Mutating a helical minibinder against BasR

The target is the DNA-binding transcriptional regulator BasR from Enterobacteriaceae, possibly just one domain of it.

Target sequence: MRWKSYTARIRALLRRHNNQGESELIVGNLTLNMGRRQVWMSGEELILTPKEYALLSRLMLKAGSPVHREILYNDIYNWDNEPSTNTLEVHIHNLRDKVGKARIRTVRGFGYMLVANEEN

Starting binder sequence: HMSPAERRRHLRYFSQLADALEVVMSRYRRRERENGGLSRRDRASLRELEDSYRFLQRAKRALQ

Predicted structure:
């Protein structure tokens, strides 16, 4: 399969509809820049591990909707590390410490959800 | 015959492209909510983005 030509077409599509790599997504006081792979909270950059970034960016993309734990696990698994003995729950715990414990809710039997605007 | 490291790099790249598509798609979906619909041109654009997103998701599954 020739993924190089397909991804080039997708990049061209993104340029046509948006500034590639400079798109920002805002969820409450969180700002995500996909091109820079950076997140700010209330104007201050969050210092995130690659796994924390993968989780937060996915949760922000789906803010207000639960994300299944298998999706989140696959996101952190795909960052060039063998699966850690640390569970998804450990990374979620660390992320909660950085963004606020009430911002990320556990959806029992399913996964996690970023609350779009809980602590105003 | 893709090495595990090469497979992981492709999966990461595909995920980054898919995330970027989701951002653009979310802007169209917000416009639809705010305006009570999309123009014919905007709907066609959203459909094209969605097709590309589905392609990336299939490609990721084939590598996993």
């Amino acid at each position: 399969m020739r993924w190089k030509s397909y991804t080039a077409r997708i990049r061209a599509l993104l340029r046509r509809h948006n500034n590639q790599g400079e798109s920002e997504l805002i969820v409450g006081n969180l700002t995500l820049n996909m091109g820079r792979r950076q997140v700010w909270m209330s104007g201050e950059e969050l210092i995130l591990t690659p796994k924390e970034y993968a989780l937060l960016s996915r949760l922000m993309l789906k803010a207000g909707s639960p994300v299944h734990r298998e999706i989140l696990y696959n996101d952190i698994y795909n960052w060039d590390n063998e699966p850690s003995t640390n569970t998804l729950e450990v990374h979620i715990h660390n992320l909660r410490d950085k963004v606020g414990k009430a911002r990320i809710r556990t959806v029992r039997g399913f996964g996690y959800m970023l609350v779009a605007n809980e602590e105003n | 015959h893709m090495s595990p490291a090469e497979r992981r790099r492709h999966l990461r790249y595909f995920s980054q492209l898919a995330d970027a598509l989701e951002v653009v798609m979310s802007r169209y979906r917000r416009r639809e909510r705010e305006n009570g619909g999309l123009s014919r041109r905007d709907r066609a654009s959203l459909r094209e983005l969605e097709d590309s997103y589905r392609f990336l998701q299939r490609a990721k599954r084939a590598l996993q």

The structures and binding effects described here all come from prediction rather than measurement.

Q: What does A20Q, in the binder's first helix, do to the starting design?

A: It is predicted to improve binding. The starting design cannot be placed reliably on the target, whereas the mutant settles with Q20 against the target's L14 and M34. Glutamine reaches farther than alanine, and its methylene groups plausibly give these hydrophobic residues something to rest on. This mutant becomes the parent, the design on which further mutations are made.

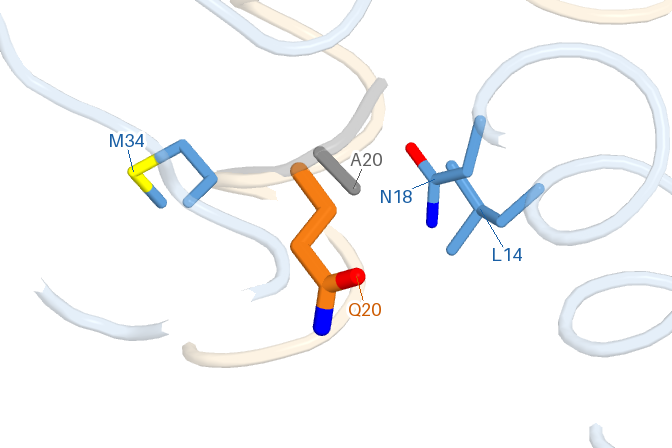
A20Q near the target's L14, N18 and M34, with the old side chain gray, the new one orange and target residues blue. Each close-up shows one of several predicted models, with close polar atoms joined by dashes; the description keeps to bonds found in a majority of the models.

Q: How does a mutant with both L11Y and L21F in the first helix compare?

A: It ranks lower, and the parent stays. The parent's L11 has no consistent target partner, while its L21 lies against the target's I10 and L14. With both aromatic replacements, the binder's placement becomes uncertain. A rigid ring at 21 may fit that aliphatic surface poorly, but the two mutations cannot be judged separately.

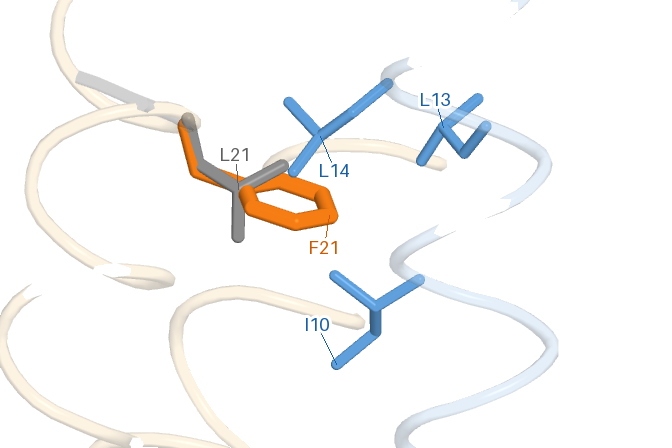
L21F, with the mutant laid onto the parent's pose, near the target's I10, L13 and L14.

Q: What comes of V24I, also in the first helix?

A: Computed binding hardly moves. V24 touches the target's H17, and the slightly larger isoleucine also reaches the target's E22. Elsewhere, binder L63 meets the target's W3. These additions bring no clear benefit, and the parent is retained.

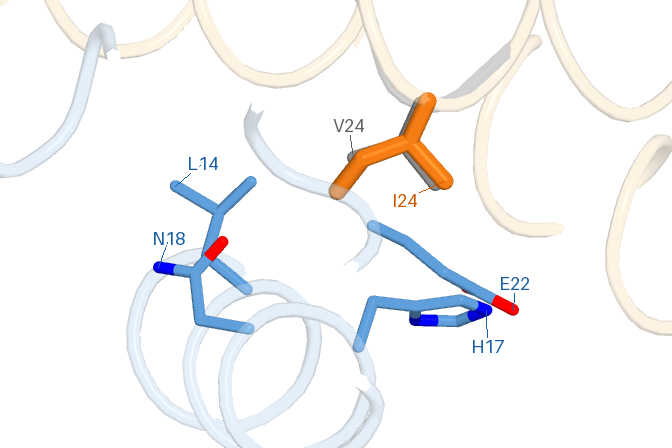
V24I among the target's L14, H17, N18 and E22.

Q: What is the effect of L56A in the binder's second helix?

A: The mutation is predicted to be harmful and is dropped. L56 rests on the target's I10, and with alanine there the binder no longer has a dependable pose. A lone methyl group probably cannot supply the hydrophobic cover that leucine gives this part of the target helix.

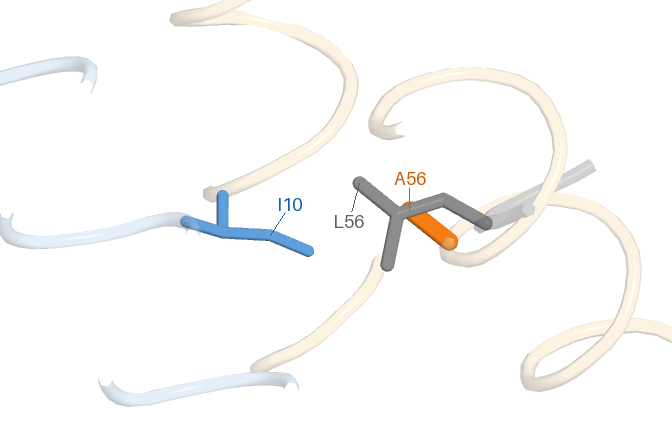
L56A beside the target's I10.

Q: What happens when V24I is combined with R27N, one turn farther along the first helix?

A: The pair scores above the parent. I24 again touches the target's H17 and E22. R27 lies along the target's E22 and hydrogen-bonds to the backbone of its loop residues E22 and E24; N27 keeps the hydrogen bonding without that packing. Binder V23 also gains contact with the target's L61.

Since V24I alone makes little difference, R27N appears to supply the gain, at least alongside I24. A short amide may hold the loop with less loss of flexibility than arginine. Both mutations join A20Q in the new parent.

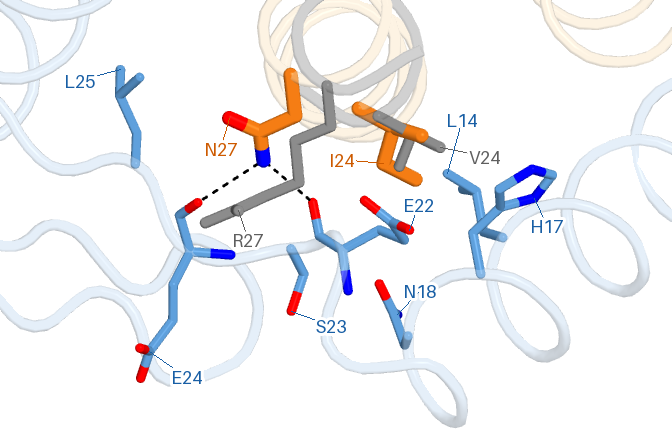
V24I and R27N near the target's L14, H17, N18 and E22 through L25.

Q: How does F55W in the second helix fare?

A: It is predicted to be harmless but no real help. F55 already contacts the target's W3, Y6 and I10, and tryptophan extends this to T7. The patch seems to accommodate either ring without rewarding the larger one. F55 stays.

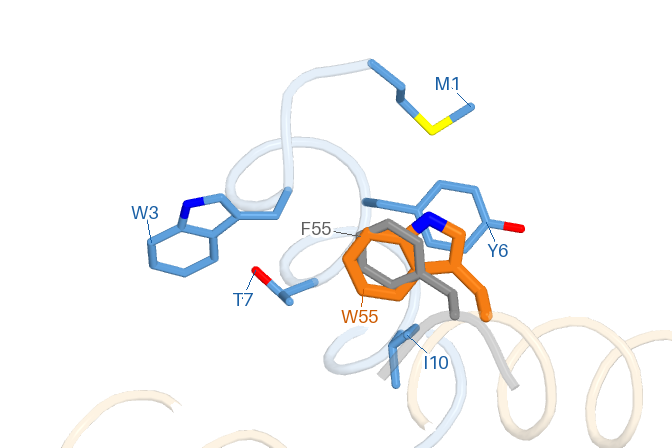
F55W alongside the target's M1, W3, Y6, T7 and I10.

Q: What follows from Q20L in the first helix?

A: Computed binding goes down, so Q20 remains. Leucine touches the same target residues as glutamine, L14 and M34, and the contacts therefore do not explain the result. Glutamine's unbranched shape or polar tip may matter, but hydrophobic neighbours evidently do not guarantee that a greasier side chain ranks higher.

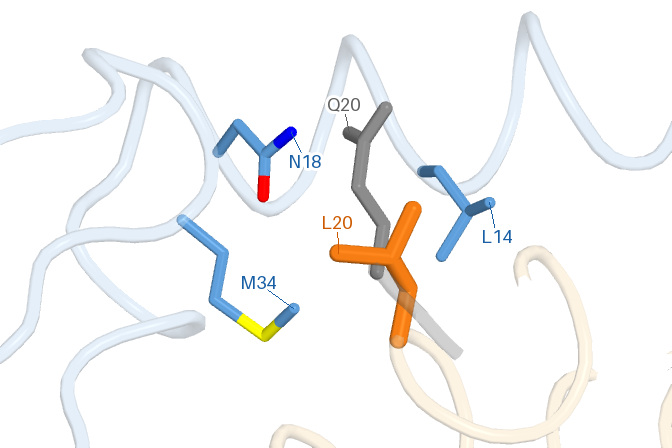
Q20L near the target's L14, N18 and M34.

Q: How does the second-helix mutation L56Y compare with the parent?

A: It scores below the parent and is not kept. Despite its size, tyrosine only grazes the target's I10, which leucine covers. Binder L21 and S52 also lose I10, while binder L17 trades the target's T7 for L14. The ring seems to disturb how both helices sit. With alanine also ranking lower, position 56 appears to need a good fit more than bulk.

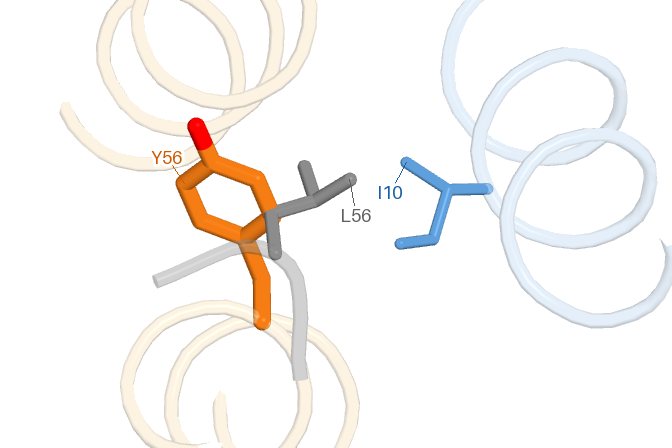
L56Y beside the target's I10.

Q: What do S15P and S26N do together in the first helix?

A: They are predicted to impair binding, and neither is carried forward. S15 has no lasting target contact, and proline merely brushes the target's R58. S26 lightly touches the target's L25, whereas asparagine finds no regular partner.

Binder F14 also loses the target's W3, L17 loses T7, and N27 loses its hydrogen bond to the target's E24 backbone. Proline lacks the backbone NH that a helix relies on, so distortion could explain these scattered losses, although S26N may contribute.

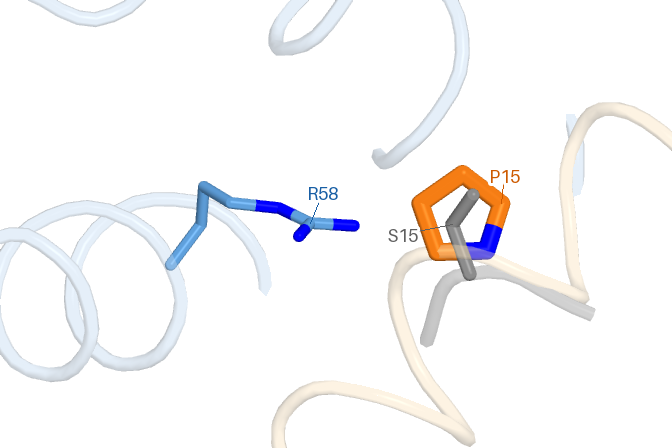
S15P near the target's R58, with the parent laid onto the mutant's pose.

Q: What is the result of F14L in the first helix?

A: The mutant ranks about level with the parent, which is retained. F14 sits against the target's W3 and T7, while leucine only skims them, and binder L17 loses the target's I10. Full aromatic contact at 14 thus seems dispensable, perhaps because other binder residues also cover W3.

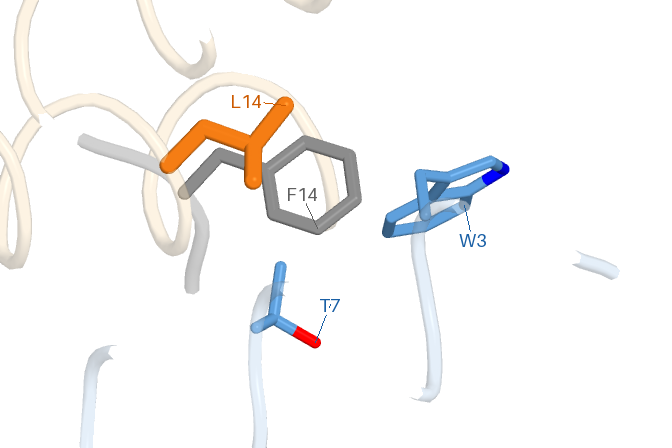
F14L next to the target's W3 and T7.

Q: Where does S26I, in the first helix, leave the design?

A: Computed binding goes up sharply. Serine makes only glancing contact with L25, on a target strand, but isoleucine packs against it. Binder V23 also exchanges the target's L61 for E24. Replacing a small polar group with a branched hydrocarbon probably shields L25 from water, a natural match for a leucine. This mutant is the new parent.

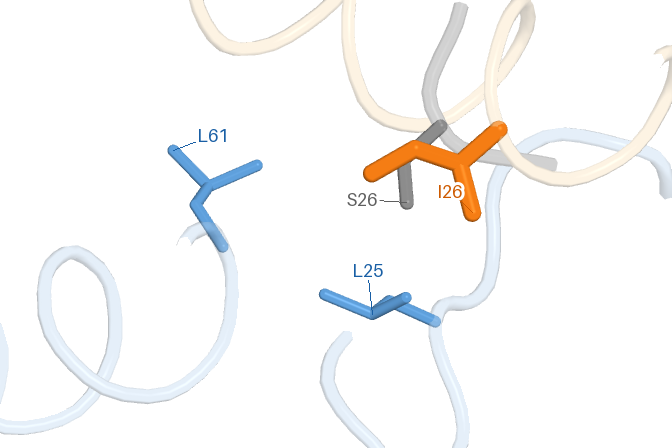
S26I near the target's L25 and L61.

Q: What does D19Q in the first helix change?

A: The mutant ranks lower, and D19 is kept. Both side chains touch the target's M34 and L61, but only aspartate forms a salt bridge with the target's R58. Losing that charge pairing is the likely cost, and a new contact between binder R8 and the target's W79 does not make up for it.

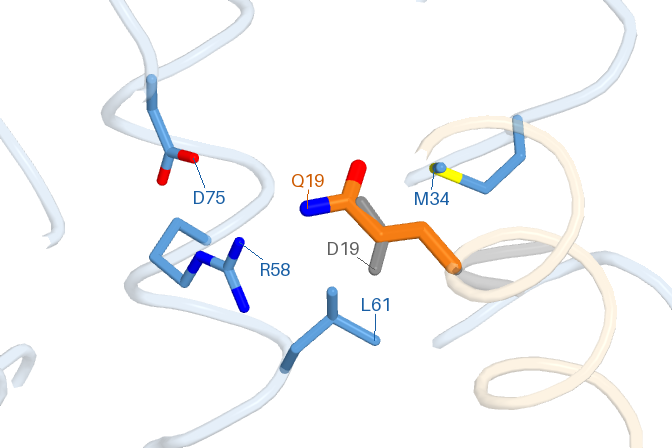
D19Q among the target's M34, R58, L61 and D75.

Q: How does the design respond to L17A in the first helix?

A: It scores far below the parent. L17 nestles against the target's T7 and I10, whereas alanine has only faint contact with I10 and L14. Binder F14 loses T7 and binder L21 loses I10, suggesting that L17 also helps seat its neighbours. A new hydrogen bond from binder R12 to the target's N81 and contact between binder A59 and the target's W3 do not compensate. L17 stays.

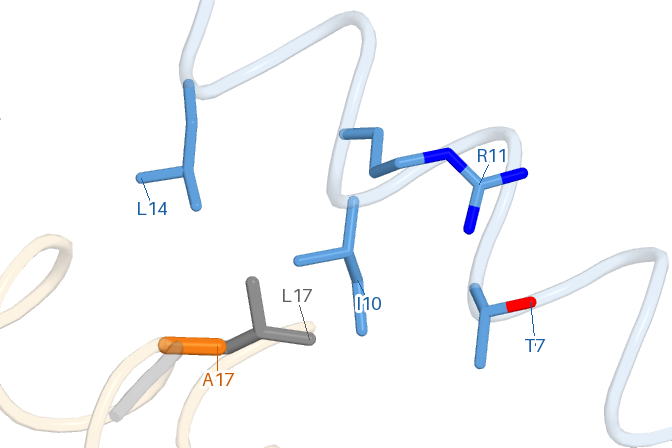
L17A facing the target's T7, I10, R11 and L14.

Q: What about Q20V in the first helix together with E48F in the second?

A: The combination is predicted to be very harmful and is discarded. Valine keeps glutamine's target partners, L14 and M34. E48 contacts the target's L13 and forms a salt bridge with its R16; phenylalanine keeps L13 and reaches R9 but cannot pair charges.

Farther away, binder H10, R12 and Y13 lose their packing with the target's W3, N78 and T7, respectively. The missing salt bridge and valine's short, branched shape are both plausible causes, and this mutant cannot distinguish them.

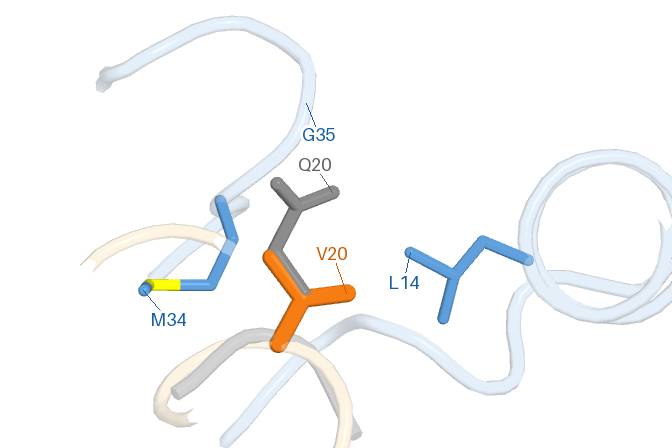
Q20V near the target's L14, M34 and G35.

Q: What is the joint effect of the first-helix mutations E22S and R31K?

A: Predicted binding is essentially unchanged, and the parent stays. Binder E22 leans on the target's L61 and forms a salt bridge with its K62, while serine retains only a slight touch on L61. Binder R31 pairs with the target's E22, but lysine holds no stable contact. These salt bridges appear to add little, possibly because water competes well for the charges.

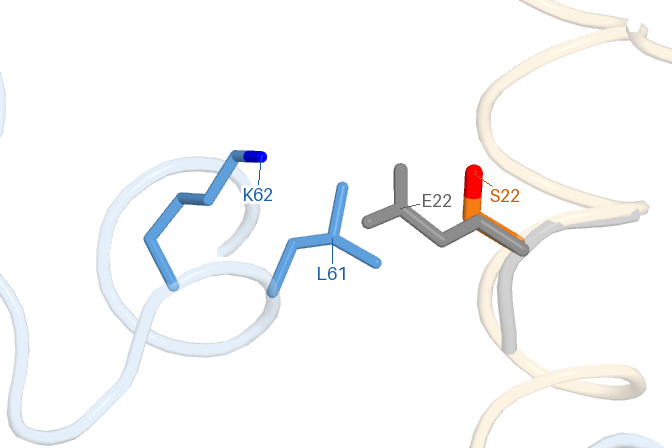
E22S beside the target's L61 and K62.

Q: How does I26N in the first helix turn out?

A: It is predicted to impair binding severely and is not adopted. Asparagine gives up isoleucine's hold on the target's L25, and binder V23 loses the target's E24. The two side chains are fairly close in size, so the drop points to a need for nonpolar surface here. That also fits isoleucine's advantage over serine.

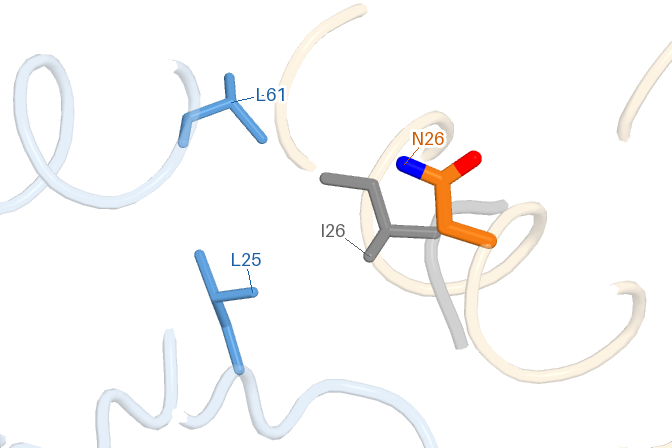
I26N near the target's L25 and L61.

The best design overall carries A20Q, V24I, S26I and R27N. It ranks far above the starting design and has a confidently predicted interface.

Final binder sequence: HMSPAERRRHLRYFSQLADQLEVIMINYRRRERENGGLSRRDRASLRELEDSYRFLQRAKRALQ

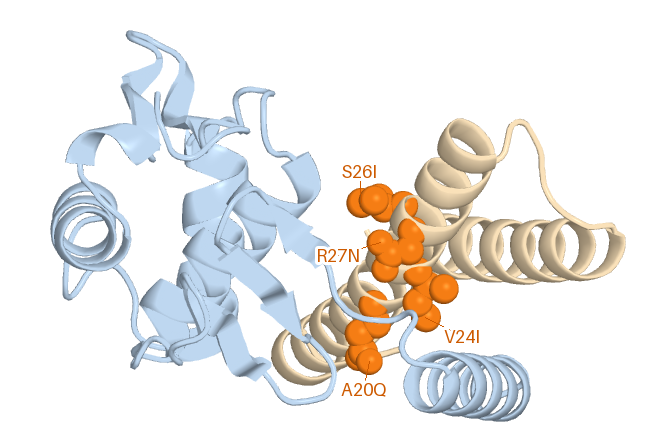
The final complex, with the target pale blue, the binder pale orange and side chains that differ from the start shown as orange spheres.

For this target, the predictions favor well-fitted hydrophobic side chains at two sites. One is the helical face bearing the target's T7, I10 and L14, covered by binder L17, L56 and L21, though L21's importance is not tested alone. The other is the target's L25, best matched by isoleucine among the residues tried at binder position 26.

They also favor particular polar groups: glutamine at binder position 20 against the target's L14 and M34, aspartate at 19 opposite the target's R58, and, alongside I24, asparagine at 27 to bond with the backbone of the target's E22 and E24. There is more freedom at binder positions 14, 24 and 55, and in the charged residues at 22 and 31.

The changes to avoid, by these predictions, are alanine at binder position 17 or 56, tyrosine at 56, leucine at 20, a small polar residue at 26 and loss of the charge at 19. Proline at 15, aromatic rings at 11 and 21, valine at 20 and phenylalanine at 48 are also suspect, but each is seen only in a double mutant.